The starting design is a nanobody that sits against a bacterial ammonia monooxygenase, possibly a single domain of it, using all three CDR loops and some framework. Every structure and binding effect described here is computed, and none has been measured.

Target sequence: MPKFSAVELSKIEDRKGMAFQCPGCGCAHFVQINPKFSPCWQFNGDVERPTVSPSILVKTRWADEHKVCHSFVKDGQIQFLGDCTHALAGKTVEIPDWED

Starting design: QVQLQESGGGLVQAGGSLRLSCTTSGFTIKYRLPSWFRQAPGEEREFVGAITGKGGSTYYADSVKGRFTISRDNAKNTFYLQMNSLKTEDTAVYYCAALLVMPDYIDDPENYPYWGQGTQVTVSS

Predicted structure:
Amino acid sequence: MPKFSAVELSKIEDRKGMAFQCPGCGCAHFVQINPKFSPCWQFNGDVERPTVSPSILVKTRWADEHKVCHSFVKDGQIQFLGDCTHALAGKTVEIPDWED
Amino acid sequence: QVQLQESGGGLVQAGGSLRLSCTTSGFTIKYRLPSWFRQAPGEEREFVGAITGKGGSTYYADSVKGRFTISRDNAKNTFYLQMNSLKTEDTAVYYCAALLVMPDYIDDPENYPYWGQGTQVTVSS
């Protein structure tokens, strides 16, 4: 079952990439693979055992509160770095199968 | 076809309570960011709150903290806004919204591609 899914954020800008469901955040993350946009990741093309480089850093801001999800994705697993603000900080787990 | 539909709006006296529902179709809300916004006459659309997926972090605007609670039922593809201790300042059209992916700014309406049609909440004194 695929873990990464192809998604399109905007047809006008041809903003296509990959999404995966993050077990640390409980939300999907977008991985830009079109080098026309920045930032852009290298992706091994394997939606069932995805590897991307470099690391993925997602920061979300609400008023004074900052949430951080910082990870490496390799061979279908996600390794969370210690600076994550969620409960899986410092842990490596399987990326869940994409639902939808 | 992605659709969101609000229900439960109406007229309520100050100090009262109301529960809004947003039923979604065309996607699952489990790993999406269900959110509520509101818009009073002559004002810009204002973030009310959001809830994340499994394990459910919640975020609320300061003006509603302690009075409003967001919850969800993933099996029904429905999320809710429980509004307690309502004030006349809460009078607005309430919109449900959802994101595909986690945004830079959770309170910026320009990050949300999916919206309901809105439901009126009127709080009388």

Residues are numbered sequentially along each chain, not by an antibody scheme. The binder's CDR3 lies along target residues C27 to F30 and V58 to W62, making backbone hydrogen bonds to both stretches. CDR1 reaches target Q21, G26, A28 and the tail, W98 to D100. CDR2 meets target G26 and C27, and joins the framework around target W62. Each variant is made from the incumbent, the best design so far, and compared with it.

## Variant 1: positions 32 and 59

Binder R32 rests on target W98, and binder Y59 on target W62 and K67. What do R32→Y and Y59→T do together?

Prediction: The variant ranks lower. It has no reliable modelled placement, so its contacts are unknown, and neither replacement can be blamed alone.

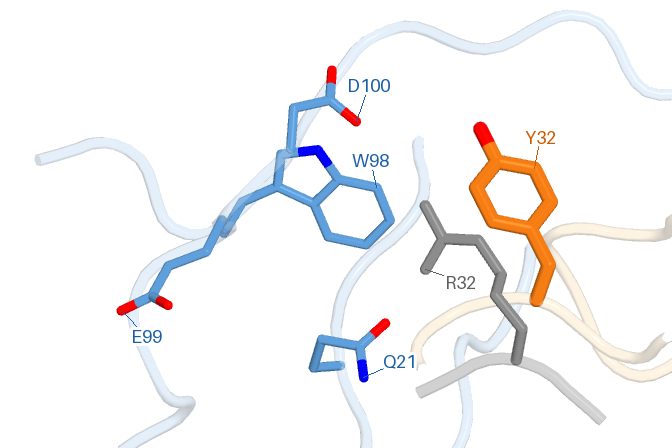
R32→Y near target Q21, W98, E99 and D100, with the old side chain gray, the new one orange and target residues blue. Throughout, dashed lines are the polar contacts of just the one model drawn; a bond that most other predictions lack is treated as absent in the text.

## Variant 2: position 28

In CDR1, T28 lies against target D100. How does T28→H fare?

Prediction: It ranks about level, and the incumbent stays. Histidine also lies against D100, which may explain the tie, although binder K30 stops packing against target E99.

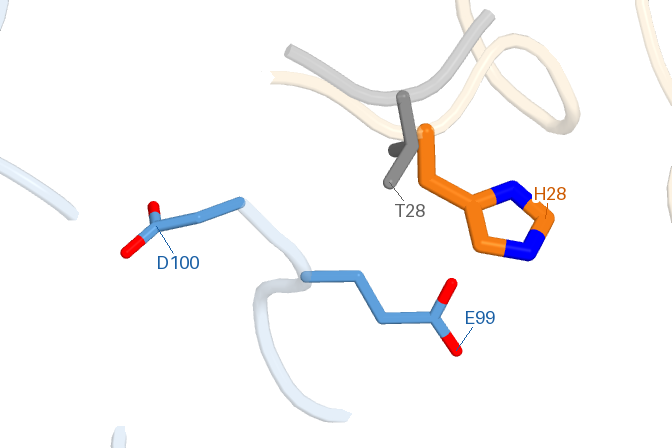
T28→H beside target E99 and D100.

## Variant 3: position 102

In CDR3, M102 contacts target C27, V58 and T60, and its backbone bonds to that of target A28. What follows from M102→W?

Prediction: The design ranks lower. No dependable pose emerges, but the rigid indole may be too bulky for this site.

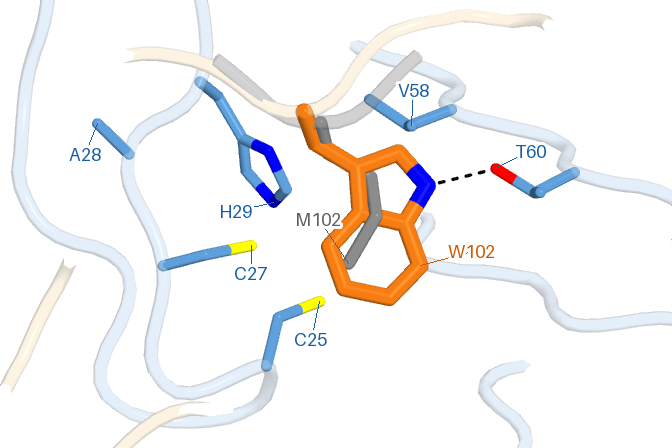
M102→W among target C27, A28, V58 and T60.

## Variant 4: position 101

The neighbouring binder residue, V101, sits on target A28, H29 and F30. What does V101→P do?

Prediction: Proline ranks lower, and the binder's placement is uncertain. Its ring restricts the backbone and removes an amide hydrogen, possibly distorting CDR3.

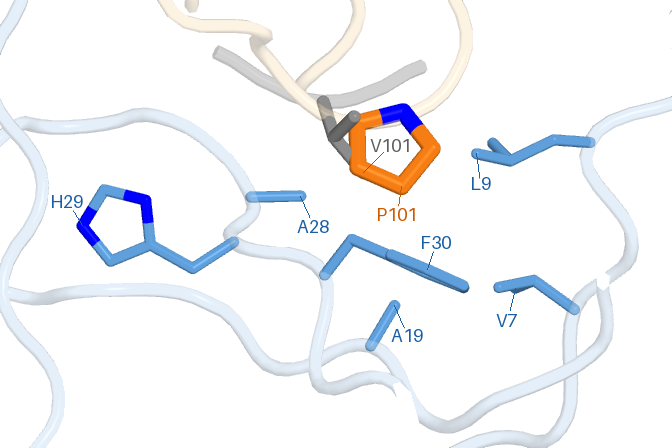
V101→P with target A28, H29 and F30.

## Variant 5: positions 31 and 104

Binder Y31 touches target Q21 and G26 and shares a backbone hydrogen bond with A28; binder D104 shares one with target R61. How do Y31→W and D104→E fare?

Prediction: The modelled interface improves, and both replacements carry forward. W31 keeps the old contacts, hydrogen-bonds to target Q21 and spreads over P23, C27, P96 and E99. E104 adds a salt bridge to target R61, and binder T28 gains a backbone bond to target D100. The broader ring, the longer acid or both could be responsible.

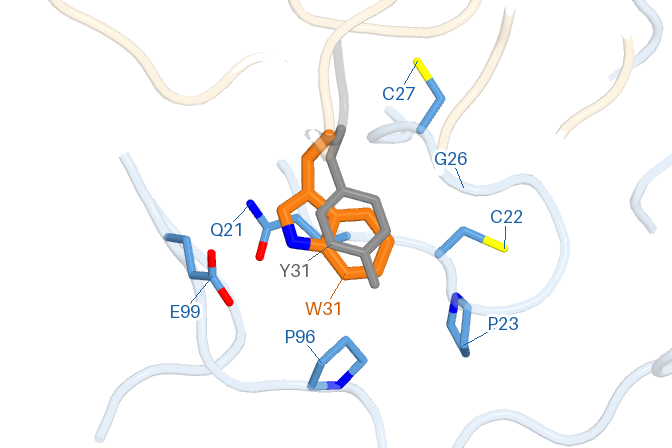
Y31→W among target Q21, P23, G26, C27, P96 and E99.

## Variant 6: position 32

Binder R32 now only grazes target C27, E99 and D100. Does R32→I matter?

Prediction: The variant ranks lower. Isoleucine finds no lasting contact. Despite new hydrogen bonds elsewhere, binder T28 loses its bonds to target D100, and binder W31 its bond to target Q21. Arginine's charge may help hold CDR1 near the acidic tail.

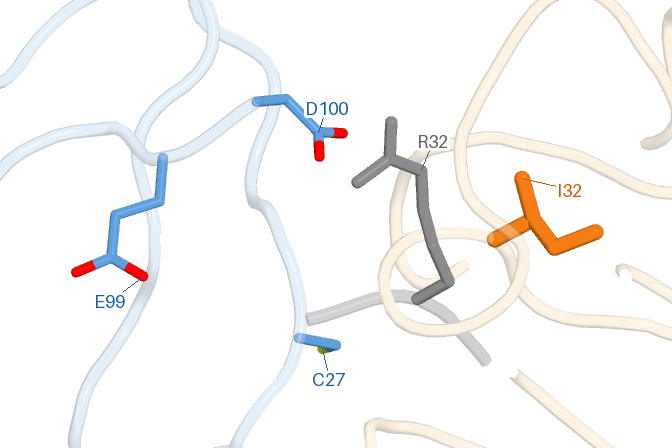
R32→I near target C27, E99 and D100.

## Variant 7: position 31

Binder W31 covers target Q21, P23, G26, C27, P96 and E99. What happens with W31→V?

Prediction: The modelled interface deteriorates. Valine contacts only target W98, and binder T28 loses a backbone bond to target D100. The side chain is probably too small to span the patch.

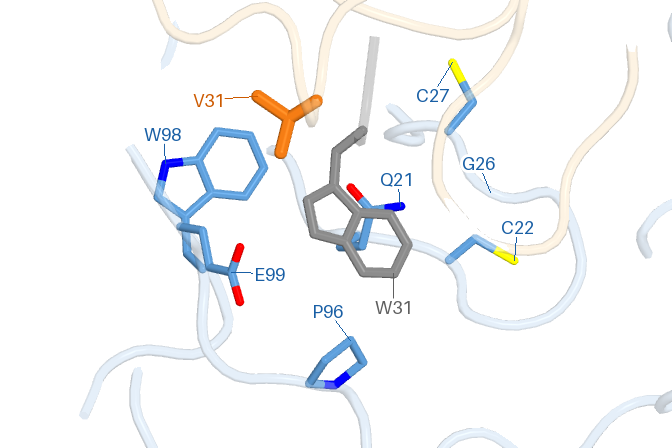
W31→V with target Q21, G26, P96 and W98.

## Variant 8: positions 31 and 53

Binder W31 holds that same patch, while G53 in CDR2 bonds to the backbone of target G26. What about W31→R with G53→S?

Prediction: The pair ranks lower. S53 keeps its bond and adds others to target Q21 and G26, but R31 engages only target W98 and E99, and binder T28 loses its bonds to target D100. Losing the indole plausibly outweighs the gains, though the replacements are not separated here.

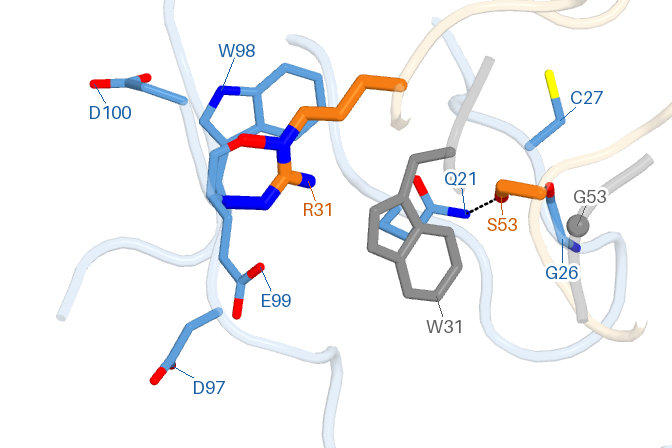
W31→R and G53→S near target Q21, G26, W98 and E99.

## Variant 9: position 31

Besides its packing, binder W31 hydrogen-bonds to target Q21 and the backbone of A28. How does W31→T compare?

Prediction: Threonine ranks lower. It merely brushes target Q21, A28, E99 and D100, suggesting that a small polar group cannot stand in for a broad ring.

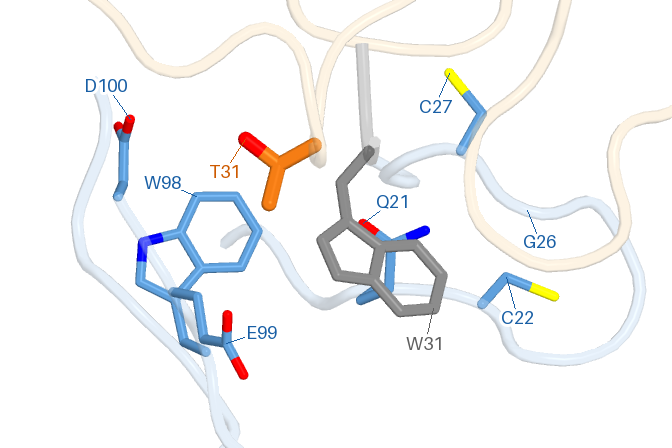
W31→T with target Q21, G26, E99 and D100.

## Variant 10: position 55

In CDR2, G55 has no consistent contact with the target. What comes of G55→E?

Prediction: This variant ranks higher and becomes the incumbent. Glutamate makes no stable contact either, and binder D107 leaves target W62, so the contacts do not explain the gain.

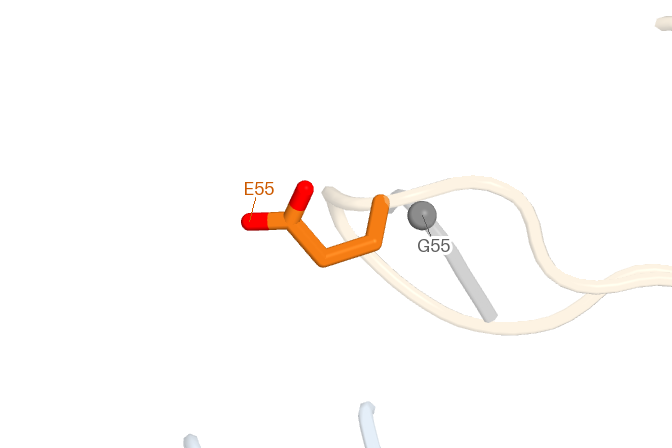
G55→E, with no target residue close enough to draw.

## Variant 11: position 33

L33 in CDR1 lightly touches target C27. What is the effect of L33→Y?

Prediction: The modelled interface deteriorates sharply. Tyrosine packs against target C27 and W62, and CDR1 gains contacts with the target's tail. However, binder W31 loses target P23 and P96, and binder Y59 loses target K67. The added bulk seems to displace its neighbours.

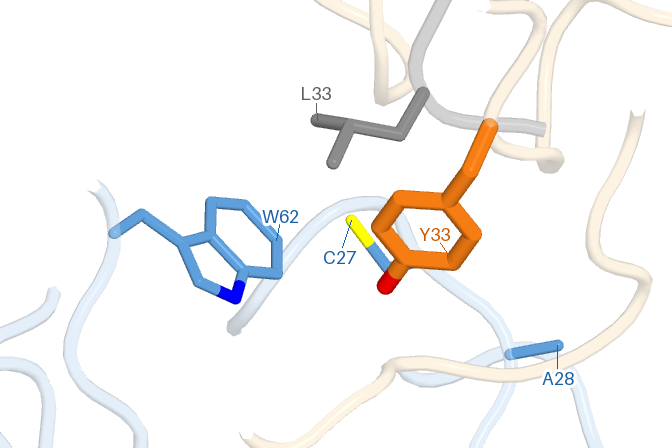
L33→Y beside target C27, A28 and W62.

## Variant 12: position 104

In the current incumbent, E104 holds target R61 through a backbone hydrogen bond alone. How does E104→W fare?

Prediction: It ranks lower. The backbone bond survives, but binder Y105 loses its hydrogen bond to R61. An acid may suit the surroundings of this arginine better than a large ring does.

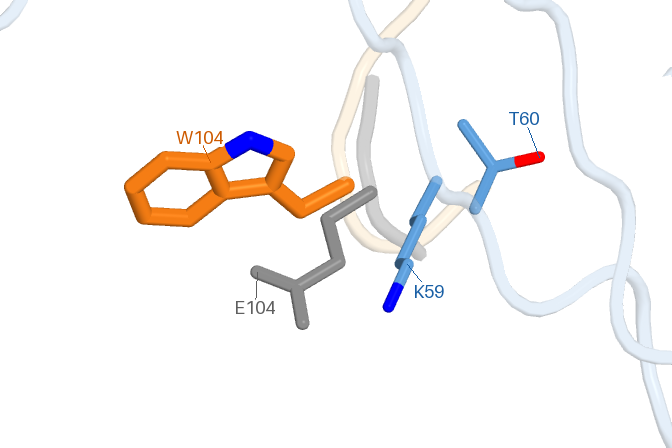
E104→W near target K59 and T60.

## Variant 13: position 104

What if E104→S puts a small polar side chain on the same binder residue, whose backbone bonds to target R61?

Prediction: Serine also ranks lower. Again the backbone bond remains and binder Y105 loses its bond. A shared result for large and small side chains points toward the missing charge.

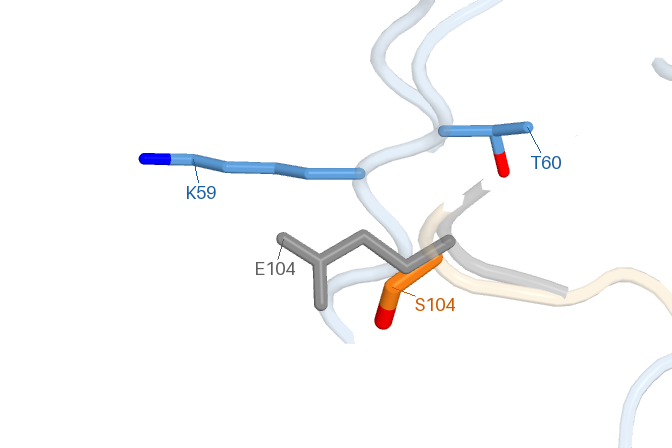
E104→S near target K59 and T60.

## Variant 14: position 102

Binder M102 now rests on target C27 and T60, with its backbone bonded to A28. What does M102→L bring?

Prediction: The modelled interface improves, and leucine is kept. It retains those contacts and adds target C25, H29 and W62. Elsewhere, binder Y59 hydrogen-bonds to target K67 and binder K65 forms a salt bridge with target D64, though binder Y105 loses its bond to target R61. A compact, branched hydrophobe probably fits more snugly than flexible methionine or bulky tryptophan.

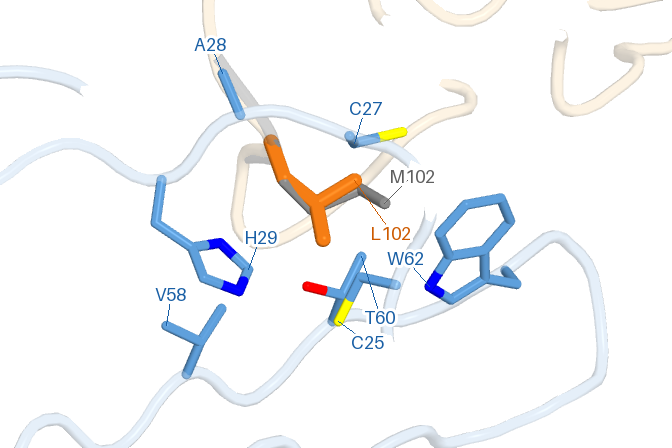
M102→L among target C25, C27, H29, T60 and W62.

## Variant 15: position 32

Binder R32 skims target W98, E99 and D100. What does R32→Y do on its own?

Prediction: The design ranks far lower. Tyrosine has no steady partner, binder T28 loses a backbone bond to target D100, and binder W31 slips off target C22 and P23. As with isoleucine, removing the positive charge may unsettle CDR1.

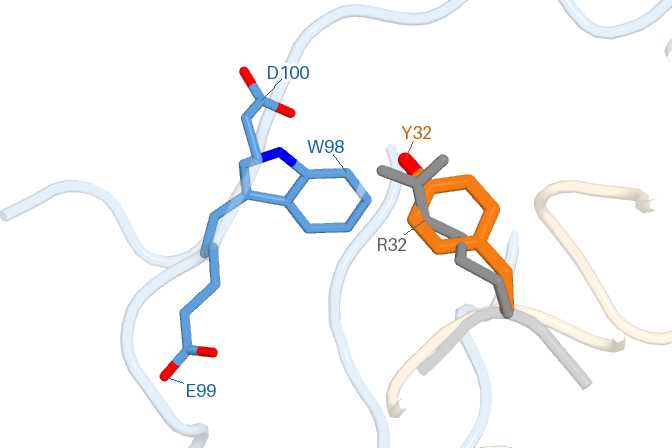
R32→Y beside target W98, E99 and D100.

## Variant 16: position 106

In CDR3, I106 leans on target W62 and bonds to the backbone of R61. What follows from I106→G?

Prediction: The modelled interface deteriorates greatly. Glycine keeps the backbone bond but loses the packing, while binder K30 loses its salt bridge to target E99 and binder Y59 its bond to target K67. Lost hydrophobic surface and a floppier loop are both likely causes.

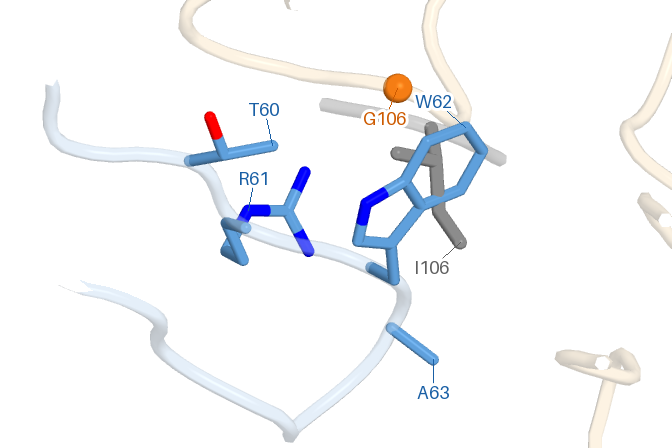
I106→G with target T60, R61, W62 and A63.

## Variant 17: positions 28 and 31

Binder T28 bonds to the backbone of target D100, and binder W31 spans the target patch around Q21, P23 and P96. How do T28→K and W31→Y fare?

Prediction: Together they rank far lower. Lysine only grazes target E99 and D100, tyrosine contacts just Q21, and binder L102 loses target W62. Two CDR1 anchors appear to weaken at once, and their shares cannot be separated.

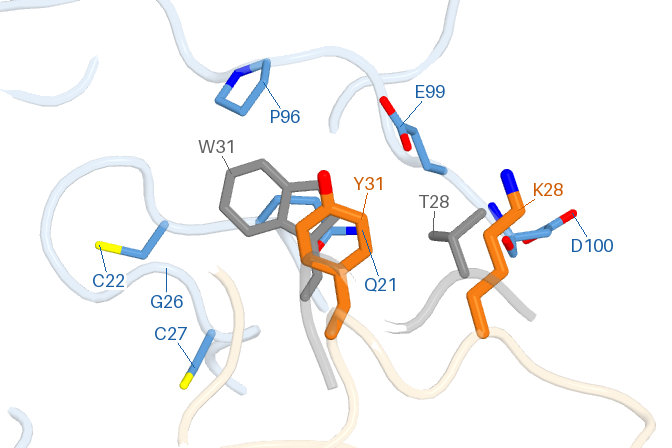
W31→Y and T28→K near target Q21, P96, E99 and D100.

## Variant 18: position 52

T52 in CDR2 now sits against target W62. What happens with T52→Q?

Prediction: Glutamine ranks higher and is retained. It trades W62 for a hydrogen bond to the backbone of target C25 and packing on G26, which binder K54 now touches too. Its greater length probably brings the amide within bonding reach.

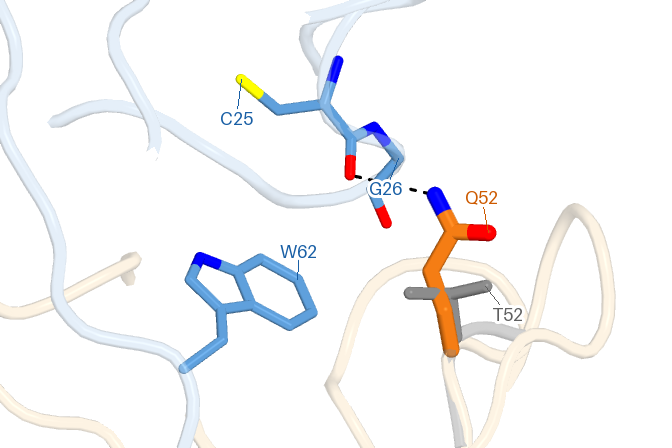
T52→Q with target C25, G26 and W62.

## What the target wants

The best design overall carries Y31→W, T52→Q, G55→E, M102→L and D104→E. It ranks far higher than the start, and its interface is predicted with confidence.

Final design: QVQLQESGGGLVQAGGSLRLSCTTSGFTIKWRLPSWFRQAPGEEREFVGAIQGKEGSTYYADSVKGRFTISRDNAKNTFYLQMNSLKTEDTAVYYCAALLVLPEYIDDPENYPYWGQGTQVTVSS

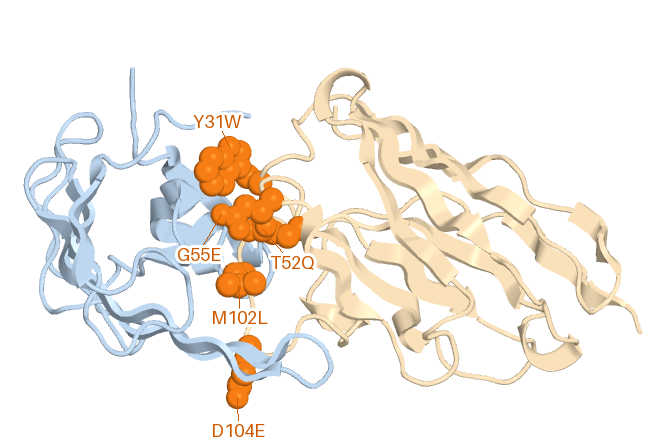
The whole final complex, target pale blue and binder pale orange, with side chains that differ from the start as orange spheres.

In CDR1, the predictions favor tryptophan at 31 to cover the target patch around Q21 and P23. Binder T28 and K30 hold the target's acidic tail, and arginine is preferred at 32 despite its faint contacts.

In CDR3, they favor medium-sized aliphatic side chains: V101 on target A28 to F30, L102 between target C27 and T60, and I106 on target W62. Backbone bonds to target A28 and R61 support this packing, with glutamate preferred at binder position 104. In CDR2, they favor glutamine at 52 to reach the target backbone and, for unclear reasons, glutamate at 55. Binder Y59 sits on target W62 and K67, though it is never tested alone.

The predictions argue against smaller or non-aromatic residues at binder position 31, large rings at 33 or 102, proline at 101, glycine at 106, and removing the charge at 32 or 104.